Interviewer: The target is the ribosome hibernation promoting factor from Planctomycetota, or possibly one domain of it, and the binder is an antibody Fv, numbered sequentially along each chain.

Target: MNSPMKINTIARHVELTQTIEEYVMKKAERLPRYFDRIESIEIIIDKSHHDFEIEVISYIEHGDPIVARSESQDMYACIDQCMDRAVRQLSDHKSRLQDRKHNTGS

Starting design: VH: EVQLLESGGGLVQPGGSLRLSCAASGFTFSSYTMSWVRQAPGKGLEWVSAIRDDGGETYYADSVKGRFTISRDNSKNTLYLQMNSLRAEDTAVYYCAKGYFASSAFDFWGQGTLVTVSS VL: DIQMTQSPSSLSASVGDRVTITCRASQSVGILLNWYQQKPGKAPKLLIYAAAVLQSGVPSRFSGSGSGTDFTLTISSLQPEDFATYYCQQYYTDVHTFGQGTKVEIK

Predicted complex (target, then binder):
Amino acid sequence: MNSPMKINTIARHVELTQTIEEYVMKKAERLPRYFDRIESIEIIIDKSHHDFEIEVISYIEHGDPIVARSESQDMYACIDQCMDRAVRQLSDHKSRLQDRKHNTGS
Amino acid sequence: EVQLLESGGGLVQPGGSLRLSCAASGFTFSSYTMSWVRQAPGKGLEWVSAIRDDGGETYYADSVKGRFTISRDNSKNTLYLQMNSLRAEDTAVYYCAKGYFASSAFDFWGQGTLVTVSS
Amino acid sequence: DIQMTQSPSSLSASVGDRVTITCRASQSVGILLNWYQQKPGKAPKLLIYAAAVLQSGVPSRFSGSGSGTDFTLTISSLQPEDFATYYCQQYYTDVHTFGQGTKVEIK
Repeated sequence: MNSPMKINTIARHVELTQTIEEYVMKKAERLPRYFDRIESIEIIIDKSHHDFEIEVISYIEHGDPIVARSESQDMYACIDQCMDRAVRQLSDHKSRLQDRKHNTGS
Repeated sequence: EVQLLESGGGLVQPGGSLRLSCAASGFTFSSYTMSWVRQAPGKGLEWVSAIRDDGGETYYADSVKGRFTISRDNSKNTLYLQMNSLRAEDTAVYYCAKGYFASSAFDFWGQGTLVTVSS
Repeated sequence: DIQMTQSPSSLSASVGDRVTITCRASQSVGILLNWYQQKPGKAPKLLIYAAAVLQSGVPSRFSGSGSGTDFTLTISSLQPEDFATYYCQQYYTDVHTFGQGTKVEIK
């Protein structure tokens, strides 16, 4: 591979500390362990009235982006829940690509 | 199923006032940002105003600031737009649109209500 | 305010053609850009959000790309039902500016 995977975080209606930004980055950097064909990851963090909201969007080489969402009143819980969800979606996607719908023959 | 139904459009003279309503059903109304988007006859879409889930923050296009007031009543699942000091350029179909989680994409739209500002 | 400029303003194409519409923001909006389709007399319909994420139920011939200031909507093989006007919209700010629209006509 010629390029490192790009990870970006966008904050809306909330100011992120450097500590939170680094926490998000460290969690996101581990996502390729579960599916290795990720071109980039975009992370959107927002705040509604009472909840933090996060989307983790994994842009994959071939196919639609994989999107995980979470909301929580606790920022770190929101990040952890969303990353766990992203892990499960990436793992499930990998499993679907390994499954072949070739049983019908031709 | 998500439904948005606008009402309150009609013919009004310049300088007049009109209040639009949007009745929402099929989703937890109080959890989403709501917007008004308008479209003048034969023209493109123009975002007008948005209101956050609890009503605590409101946003306006420059073209309507100071004249229009967006509000919501979460106990009635209803979005409102109070339009004052109406001008001919406010003539448009007004759409109610539902926000979508953190992306603020408008995933559901009403059918619109026509406002005509004419002497 | 962030201005959104679409190109072209209109185009004509045949069924089966690859169609490309561009949207340019006056400043960076990251990936916070949506695409909508509107047919005459109808409300707009969300096609793509976050620059490239297809909305549920949207045919796979639609795709989006770009980040920052330059974005593209592509229809890989134009169908008769794709005759419509297409709008981009940024949501980086809370003033959710639309592009002026691109009308796609079938030859």

What is the site like?

Designer: It is mostly beta strand, with hydrophobic I10, I44 and V67 among charged residues such as R12, E53, E55 and R69. Loops add H13, H49, D64 and P65. All structures and binding effects here are computed, not measured. Each design is compared with the parent, the best one so far.

Interviewer: Does heavy-chain R52→E + D53→H improve binding?

Designer: No, a large regression is predicted. R52 lies against target H13 and hydrogen-bonds to it and to the K47 backbone, while D53 only grazes target S48 and H49. The variant has no reliable pose, so its contacts are unknown. Glutamate may be unable to replace arginine's hydrogen-bond donors.

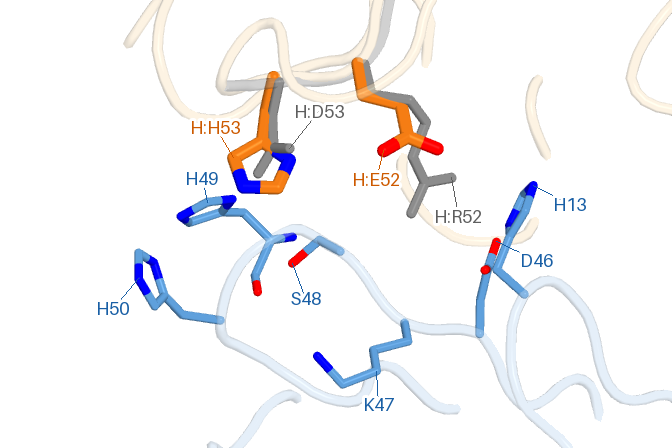
Heavy-chain R52→E + D53→H on the parent's pose near target H13, K47 and H49, with old side chains gray, new ones orange and target residues blue. Dashes in these pictures mark polar contacts in a single prediction; a bond that most other predictions lack is treated as absent in the text.

Interviewer: Does heavy-chain Y100→K lose affinity?

Designer: Yes, predicted affinity falls sharply, and the pose becomes uncertain. Y100 rests against target R69 and hydrogen-bonds to it. Lysine removes the ring and would put one positive charge beside another.

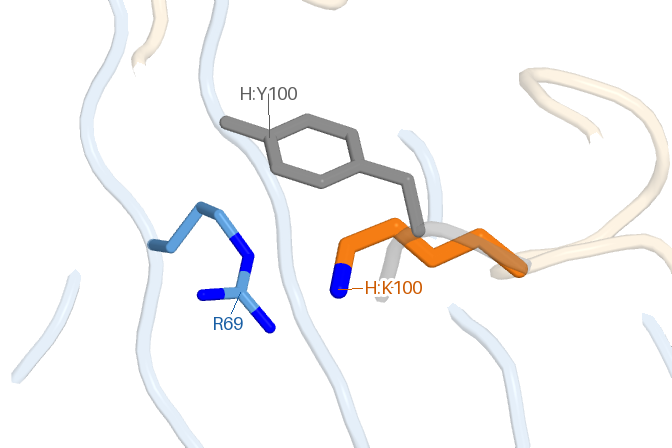
Heavy-chain Y100→K beside target R69.

Interviewer: If built, would heavy-chain A102→V + light-chain Y49→F beat the parent?

Designer: Probably not; it is expected to fall far short. A102's backbone hydrogen-bonds to target R12, and Y49 bonds to target R69. Valine may crowd the interface and phenylalanine lacks the hydroxyl, but no dependable pose emerges to show which matters.

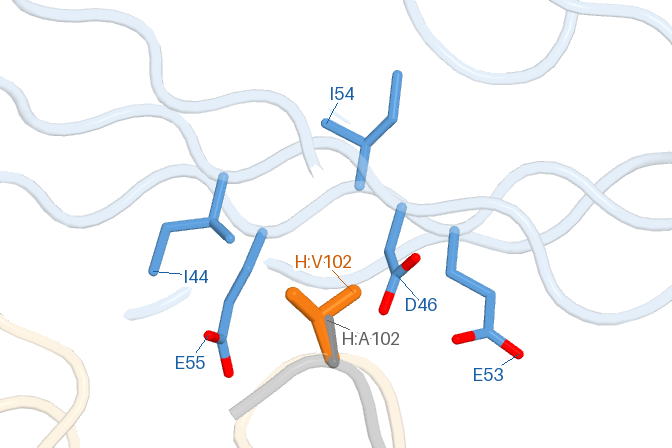
Heavy-chain A102→V near target I44, E53 and E55.

Interviewer: Is heavy-chain Y100→K + light-chain V53→I an improvement?

Designer: No, it is computed to be much worse, with no trustworthy pose. V53 sits against target P65 and V67. Since Y100→K is very damaging alone, we learn only that isoleucine doesn't rescue it.

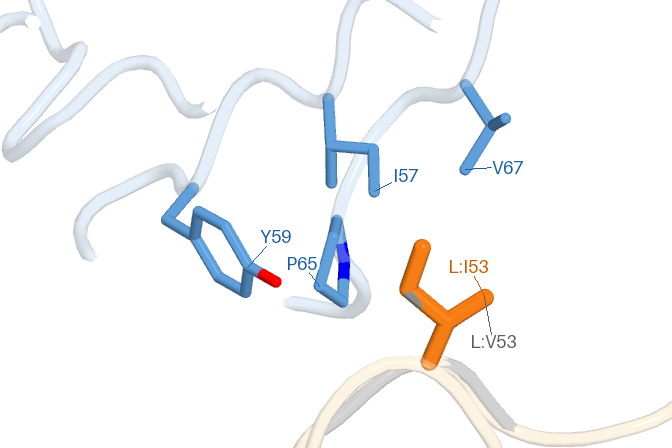
Light-chain V53→I on the parent's pose near target P65 and V67.

Interviewer: Does heavy-chain Y59→L + A102→S cost affinity?

Designer: Yes, a great deal in the prediction, and the binder's placement is unresolved. Y59 only brushes target H13. Serine could in principle keep A102's backbone bond to target R12, so the old contacts don't explain the loss.

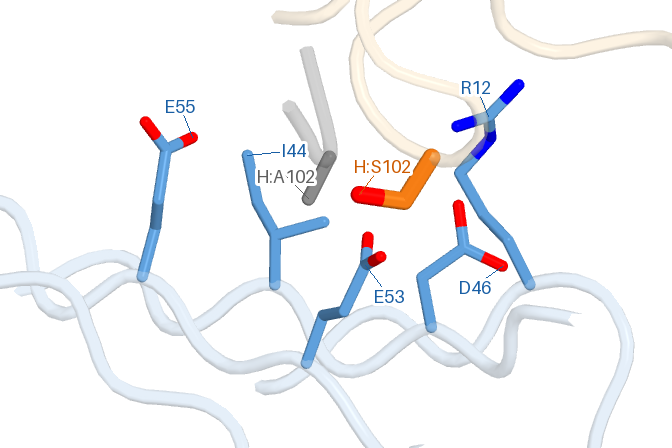
Heavy-chain A102→S on the parent's pose near target R12 and I44.

Interviewer: Would heavy-chain R52→M + light-chain V53→S outdo the parent?

Designer: Probably not; it is predicted to trail badly, without a settled pose. Methionine is long but cannot donate R52's hydrogen bonds, and serine offers target P65 and V67 less nonpolar surface. Either could contribute.

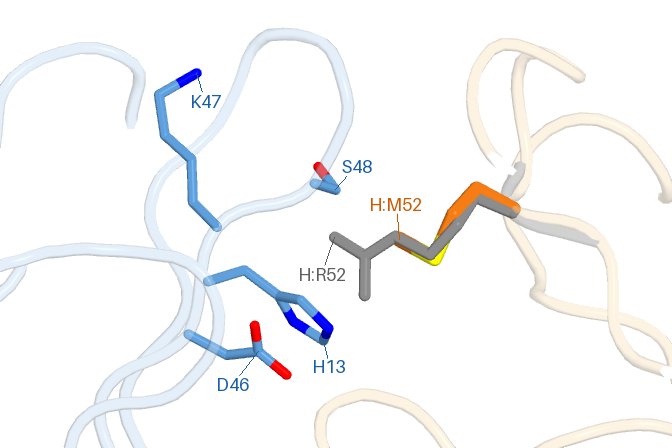
Heavy-chain R52→M on the parent's pose near target H13 and K47.

Interviewer: Does heavy-chain S104→F improve binding?

Designer: No, modelled binding is far weaker and the pose unclear. S104 hydrogen-bonds to target R12. Phenylalanine gives up that bond, and its ring may not fit.

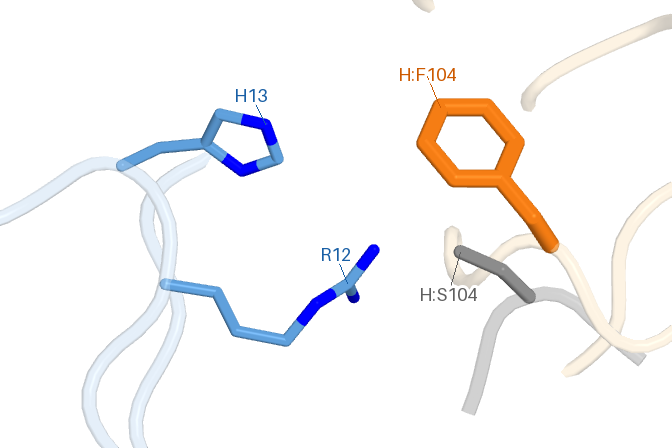
Heavy-chain S104→F beside target R12 and H13.

Interviewer: Is affinity lost with heavy-chain S103→N + light-chain Y49→I?

Designer: Yes, the predicted loss is large. S103 has only slight contact with target E55, and isoleucine cannot make Y49's hydrogen bond to target R69. With no credible pose, I can't divide the blame.

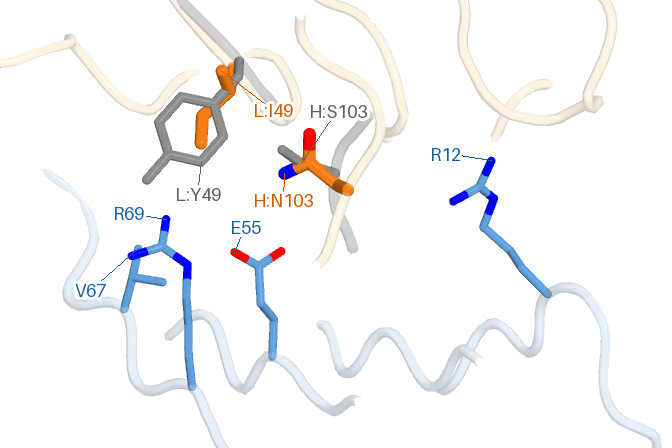
Heavy-chain S103→N + light-chain Y49→I on the parent's pose near target E55 and R69.

Interviewer: Would heavy-chain R52→I beat the parent?

Designer: Probably not; it is computed to fall far behind, with no reliable pose. This swap isolates R52, suggesting that target H13 and K47 need its reach and polar tip. That would fit the glutamate and methionine designs too.

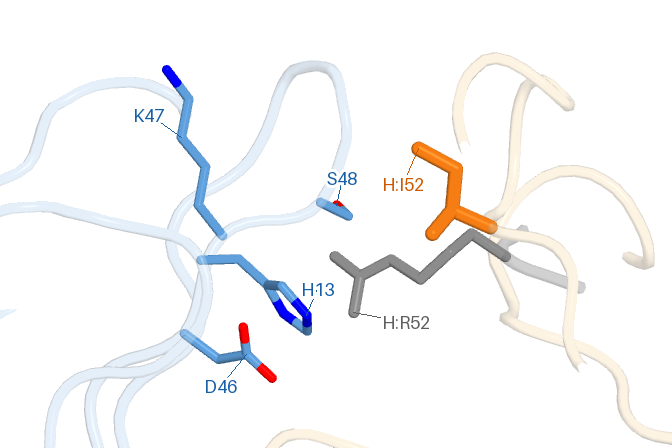
Heavy-chain R52→I beside target H13 and K47.

Interviewer: Is light-chain Y91→S an improvement?

Designer: Yes, a predicted improvement, and it becomes the parent. The hydrogen bond to target R12 comes from the backbone, so serine keeps it. Heavy-chain A102 also gains contact with target I44, perhaps because removing the ring lets the loops settle closer.

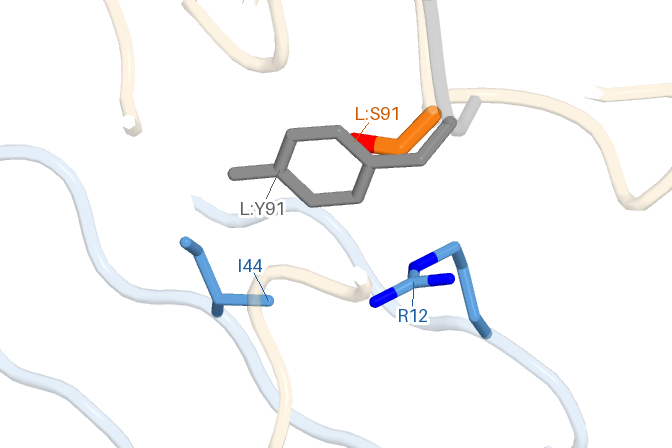
Light-chain Y91→S with target R12 and I44.

Interviewer: Does light-chain Y49→H + Y92→E lose affinity?

Designer: Yes, computed affinity drops. Y49 only skims target E55 and V67 in this parent, and histidine adds a hydrogen bond to E55. But Y92 lies against target I10, whereas glutamate merely grazes R12. Heavy-chain F101 also leaves target E55, and light-chain L32 leaves I44. The lost packing may outweigh the new bond.

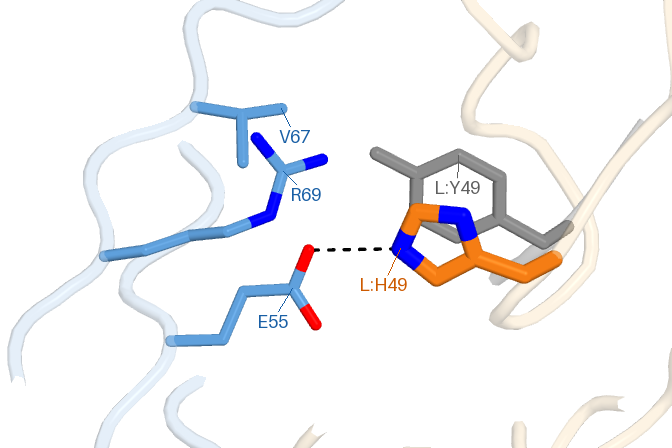
Light-chain Y49→H near target E55, V67 and R69.

Interviewer: If made, would heavy-chain R52→D + A102→T come out ahead?

Designer: Probably not; it is expected to be far behind, with an undetermined pose. Aspartate lacks R52's length and donors. A102 now sits against target I44, where branched threonine may be cramped.

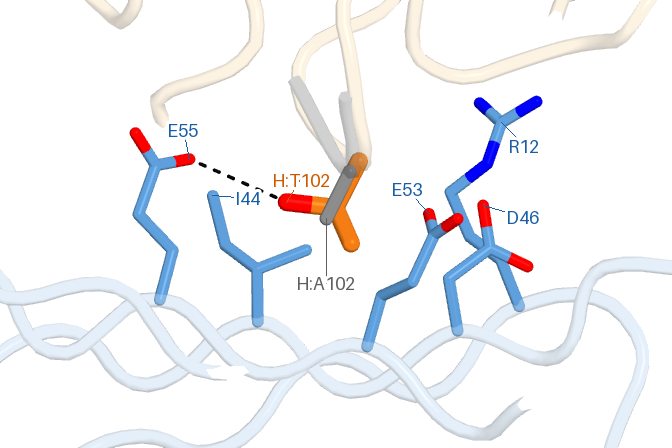
Heavy-chain A102→T near target R12, I44 and E55.

Interviewer: Does heavy-chain S31→K + Y32→K improve binding?

Designer: Yes, predicted binding improves, and both swaps carry forward. S31 hardly reaches target E53, and Y32 has no stable contact. K31 forms salt bridges with target D51 and E71, and K32 with E53, which heavy-chain A102 now touches too. Long, positive side chains appear to suit this acidic patch, though the credit can't be split.

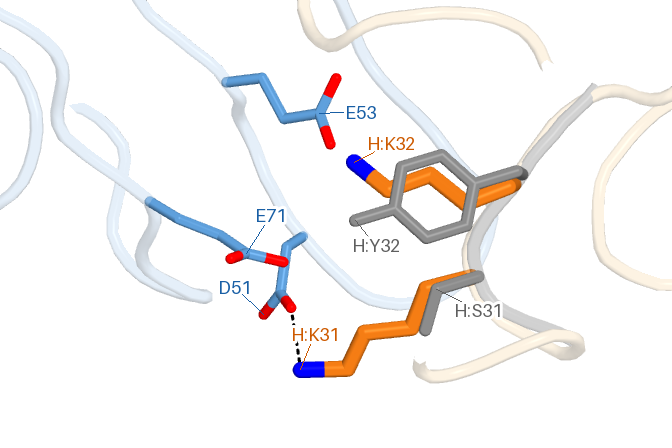
Heavy-chain S31→K + Y32→K with target D51, E53 and E71.

Interviewer: Does light-chain S91→D + D94→L give up affinity?

Designer: Yes, the model shows a loss. S91 has only marginal contact with target R12 in this parent, and aspartate adds a salt bridge and a backbone bond there. However, leucine forfeits D94's own bridge to R12 and its hydrogen bond to target H13. Light-chain I31 and L32 also lose target I44. Relocating the charge apparently doesn't compensate.

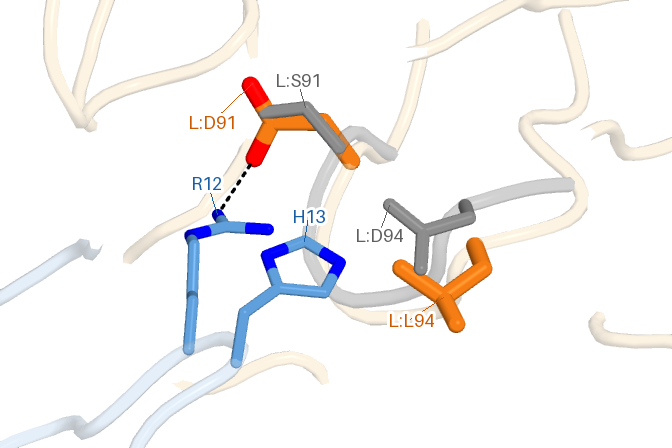
Light-chain S91→D + D94→L with target R12 and H13.

Interviewer: Would heavy-chain F101→Y + light-chain I31→T beat the parent?

Designer: Probably not; it is predicted to fall short. F101 spreads across target E53, I54, E55, R69, S70 and E71, while tyrosine keeps only E55 and R69. Threonine trades I31's contact with target I10 and I44 for hydrogen bonds to E42 and Y59. Again, polar gains seem not to repay lost packing.

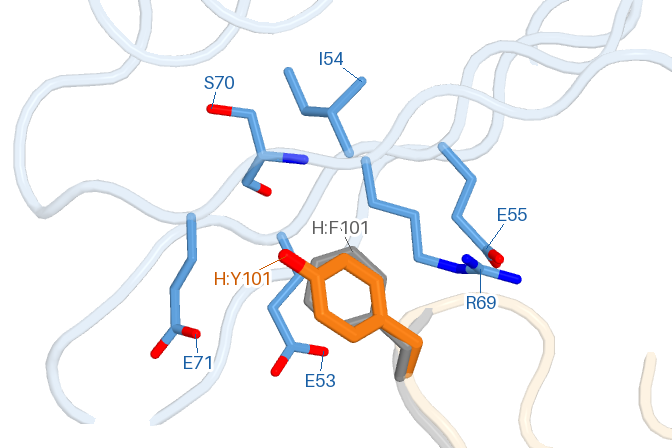
Heavy-chain F101→Y among target E53, E55, R69 and E71.

Interviewer: Is heavy-chain Y100→I + light-chain Y49→L an improvement?

Designer: No, a modelled regression. In this parent both tyrosines hydrogen-bond to target R69, and their aliphatic replacements scarcely reach it. Heavy-chain R52 gains a salt bridge to target D46, as in the previous two designs, but that seems insufficient.

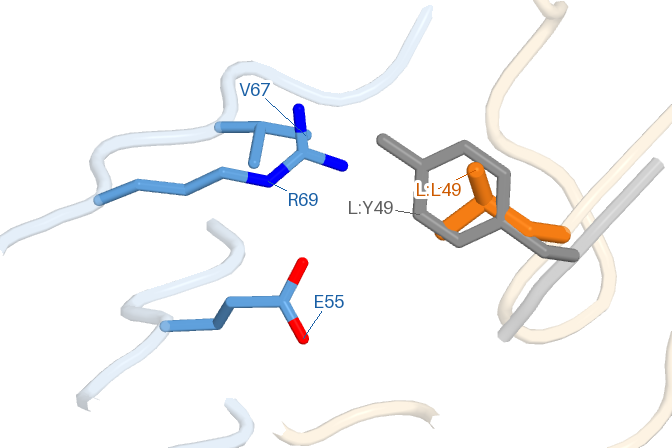
Light-chain Y49→L near target E55, V67 and R69.

Interviewer: Does light-chain G30→E + V53→K lose affinity?

Designer: No, it gains predicted affinity and becomes the parent. G30 only brushes target I10; glutamate lies against it and hydrogen-bonds to N8, though close to the like charge of E42. Lysine keeps valine's contacts with target P65 and V67, adding a salt bridge to D64 and a bond to the P65 backbone. Light-chain L54 engages D64 too. Both swaps seem to add polar bonds without sacrificing packing.

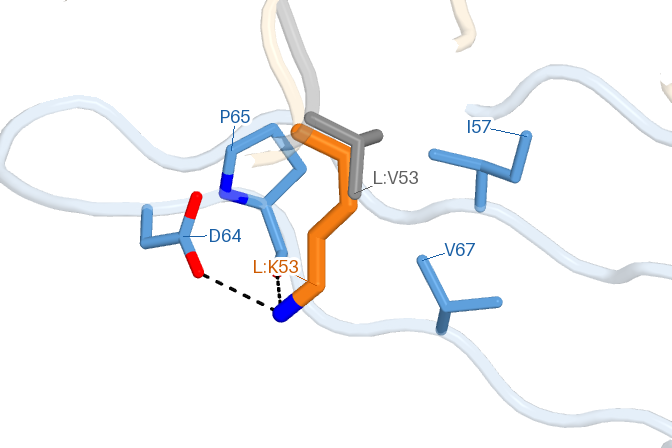
Light-chain V53→K with target D64, P65 and V67.

Interviewer: Would light-chain K53→H + S91→N surpass the parent?

Designer: Probably not; it is expected to fall far short. Histidine still meets target P65 and V67 but loses the D64 salt bridge and the P65 backbone bond, and light-chain L54's bond to D64 goes too. Asparagine, like serine, only grazes target R12. That points toward position 53, without isolating it.

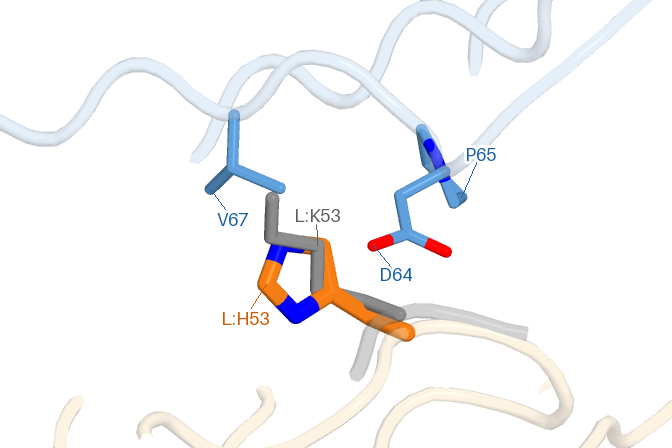
Light-chain K53→H with target D64, P65 and V67.

Interviewer: Which design is best overall?

Designer: The one with heavy-chain S31→K + Y32→K and light-chain G30→E + V53→K + Y91→S. It is predicted to bind far better than the start, with a confidently modelled interface, although K32's salt bridge is not among its final contacts.

Its sequence: VH: EVQLLESGGGLVQPGGSLRLSCAASGFTFSKKTMSWVRQAPGKGLEWVSAIRDDGGETYYADSVKGRFTISRDNSKNTLYLQMNSLRAEDTAVYYCAKGYFASSAFDFWGQGTLVTVSS VL: DIQMTQSPSSLSASVGDRVTITCRASQSVEILLNWYQQKPGKAPKLLIYAAAKLQSGVPSRFSGSGSGTDFTLTISSLQPEDFATYYCQQSYTDVHTFGQGTKVEIK

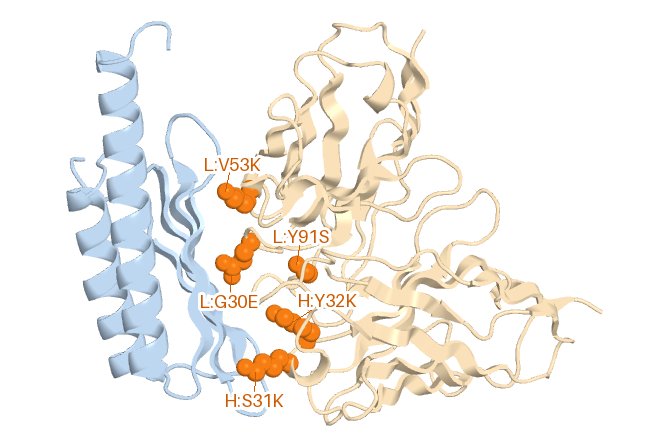
The final complex, with the target pale blue, the binder pale orange and side chains that differ from the start as orange spheres.

Interviewer: What does this target want from a binder?

Designer: In the heavy chain, the predictions favor arginine at 52 for target H13 and K47, tyrosine at 100 for R69, phenylalanine at 101 across the strands, and small residues at 102 and 104 near R12. In the light chain, they favor serine at 91, aspartate at 94 for target R12 and H13, and hydrophobic residues at 31 and 32 over I10 and I44.

Around that core, they favor lysines facing acidic target residues: heavy-chain 31 and 32 toward D51, E53 and E71, and light-chain 53 toward D64, the last accompanied by glutamate at light-chain 30. Several of these preferences rest on paired swaps. The predictions argue against positive charge beside target R69, bulk at heavy-chain 104, and giving up broad packing for a new hydrogen bond.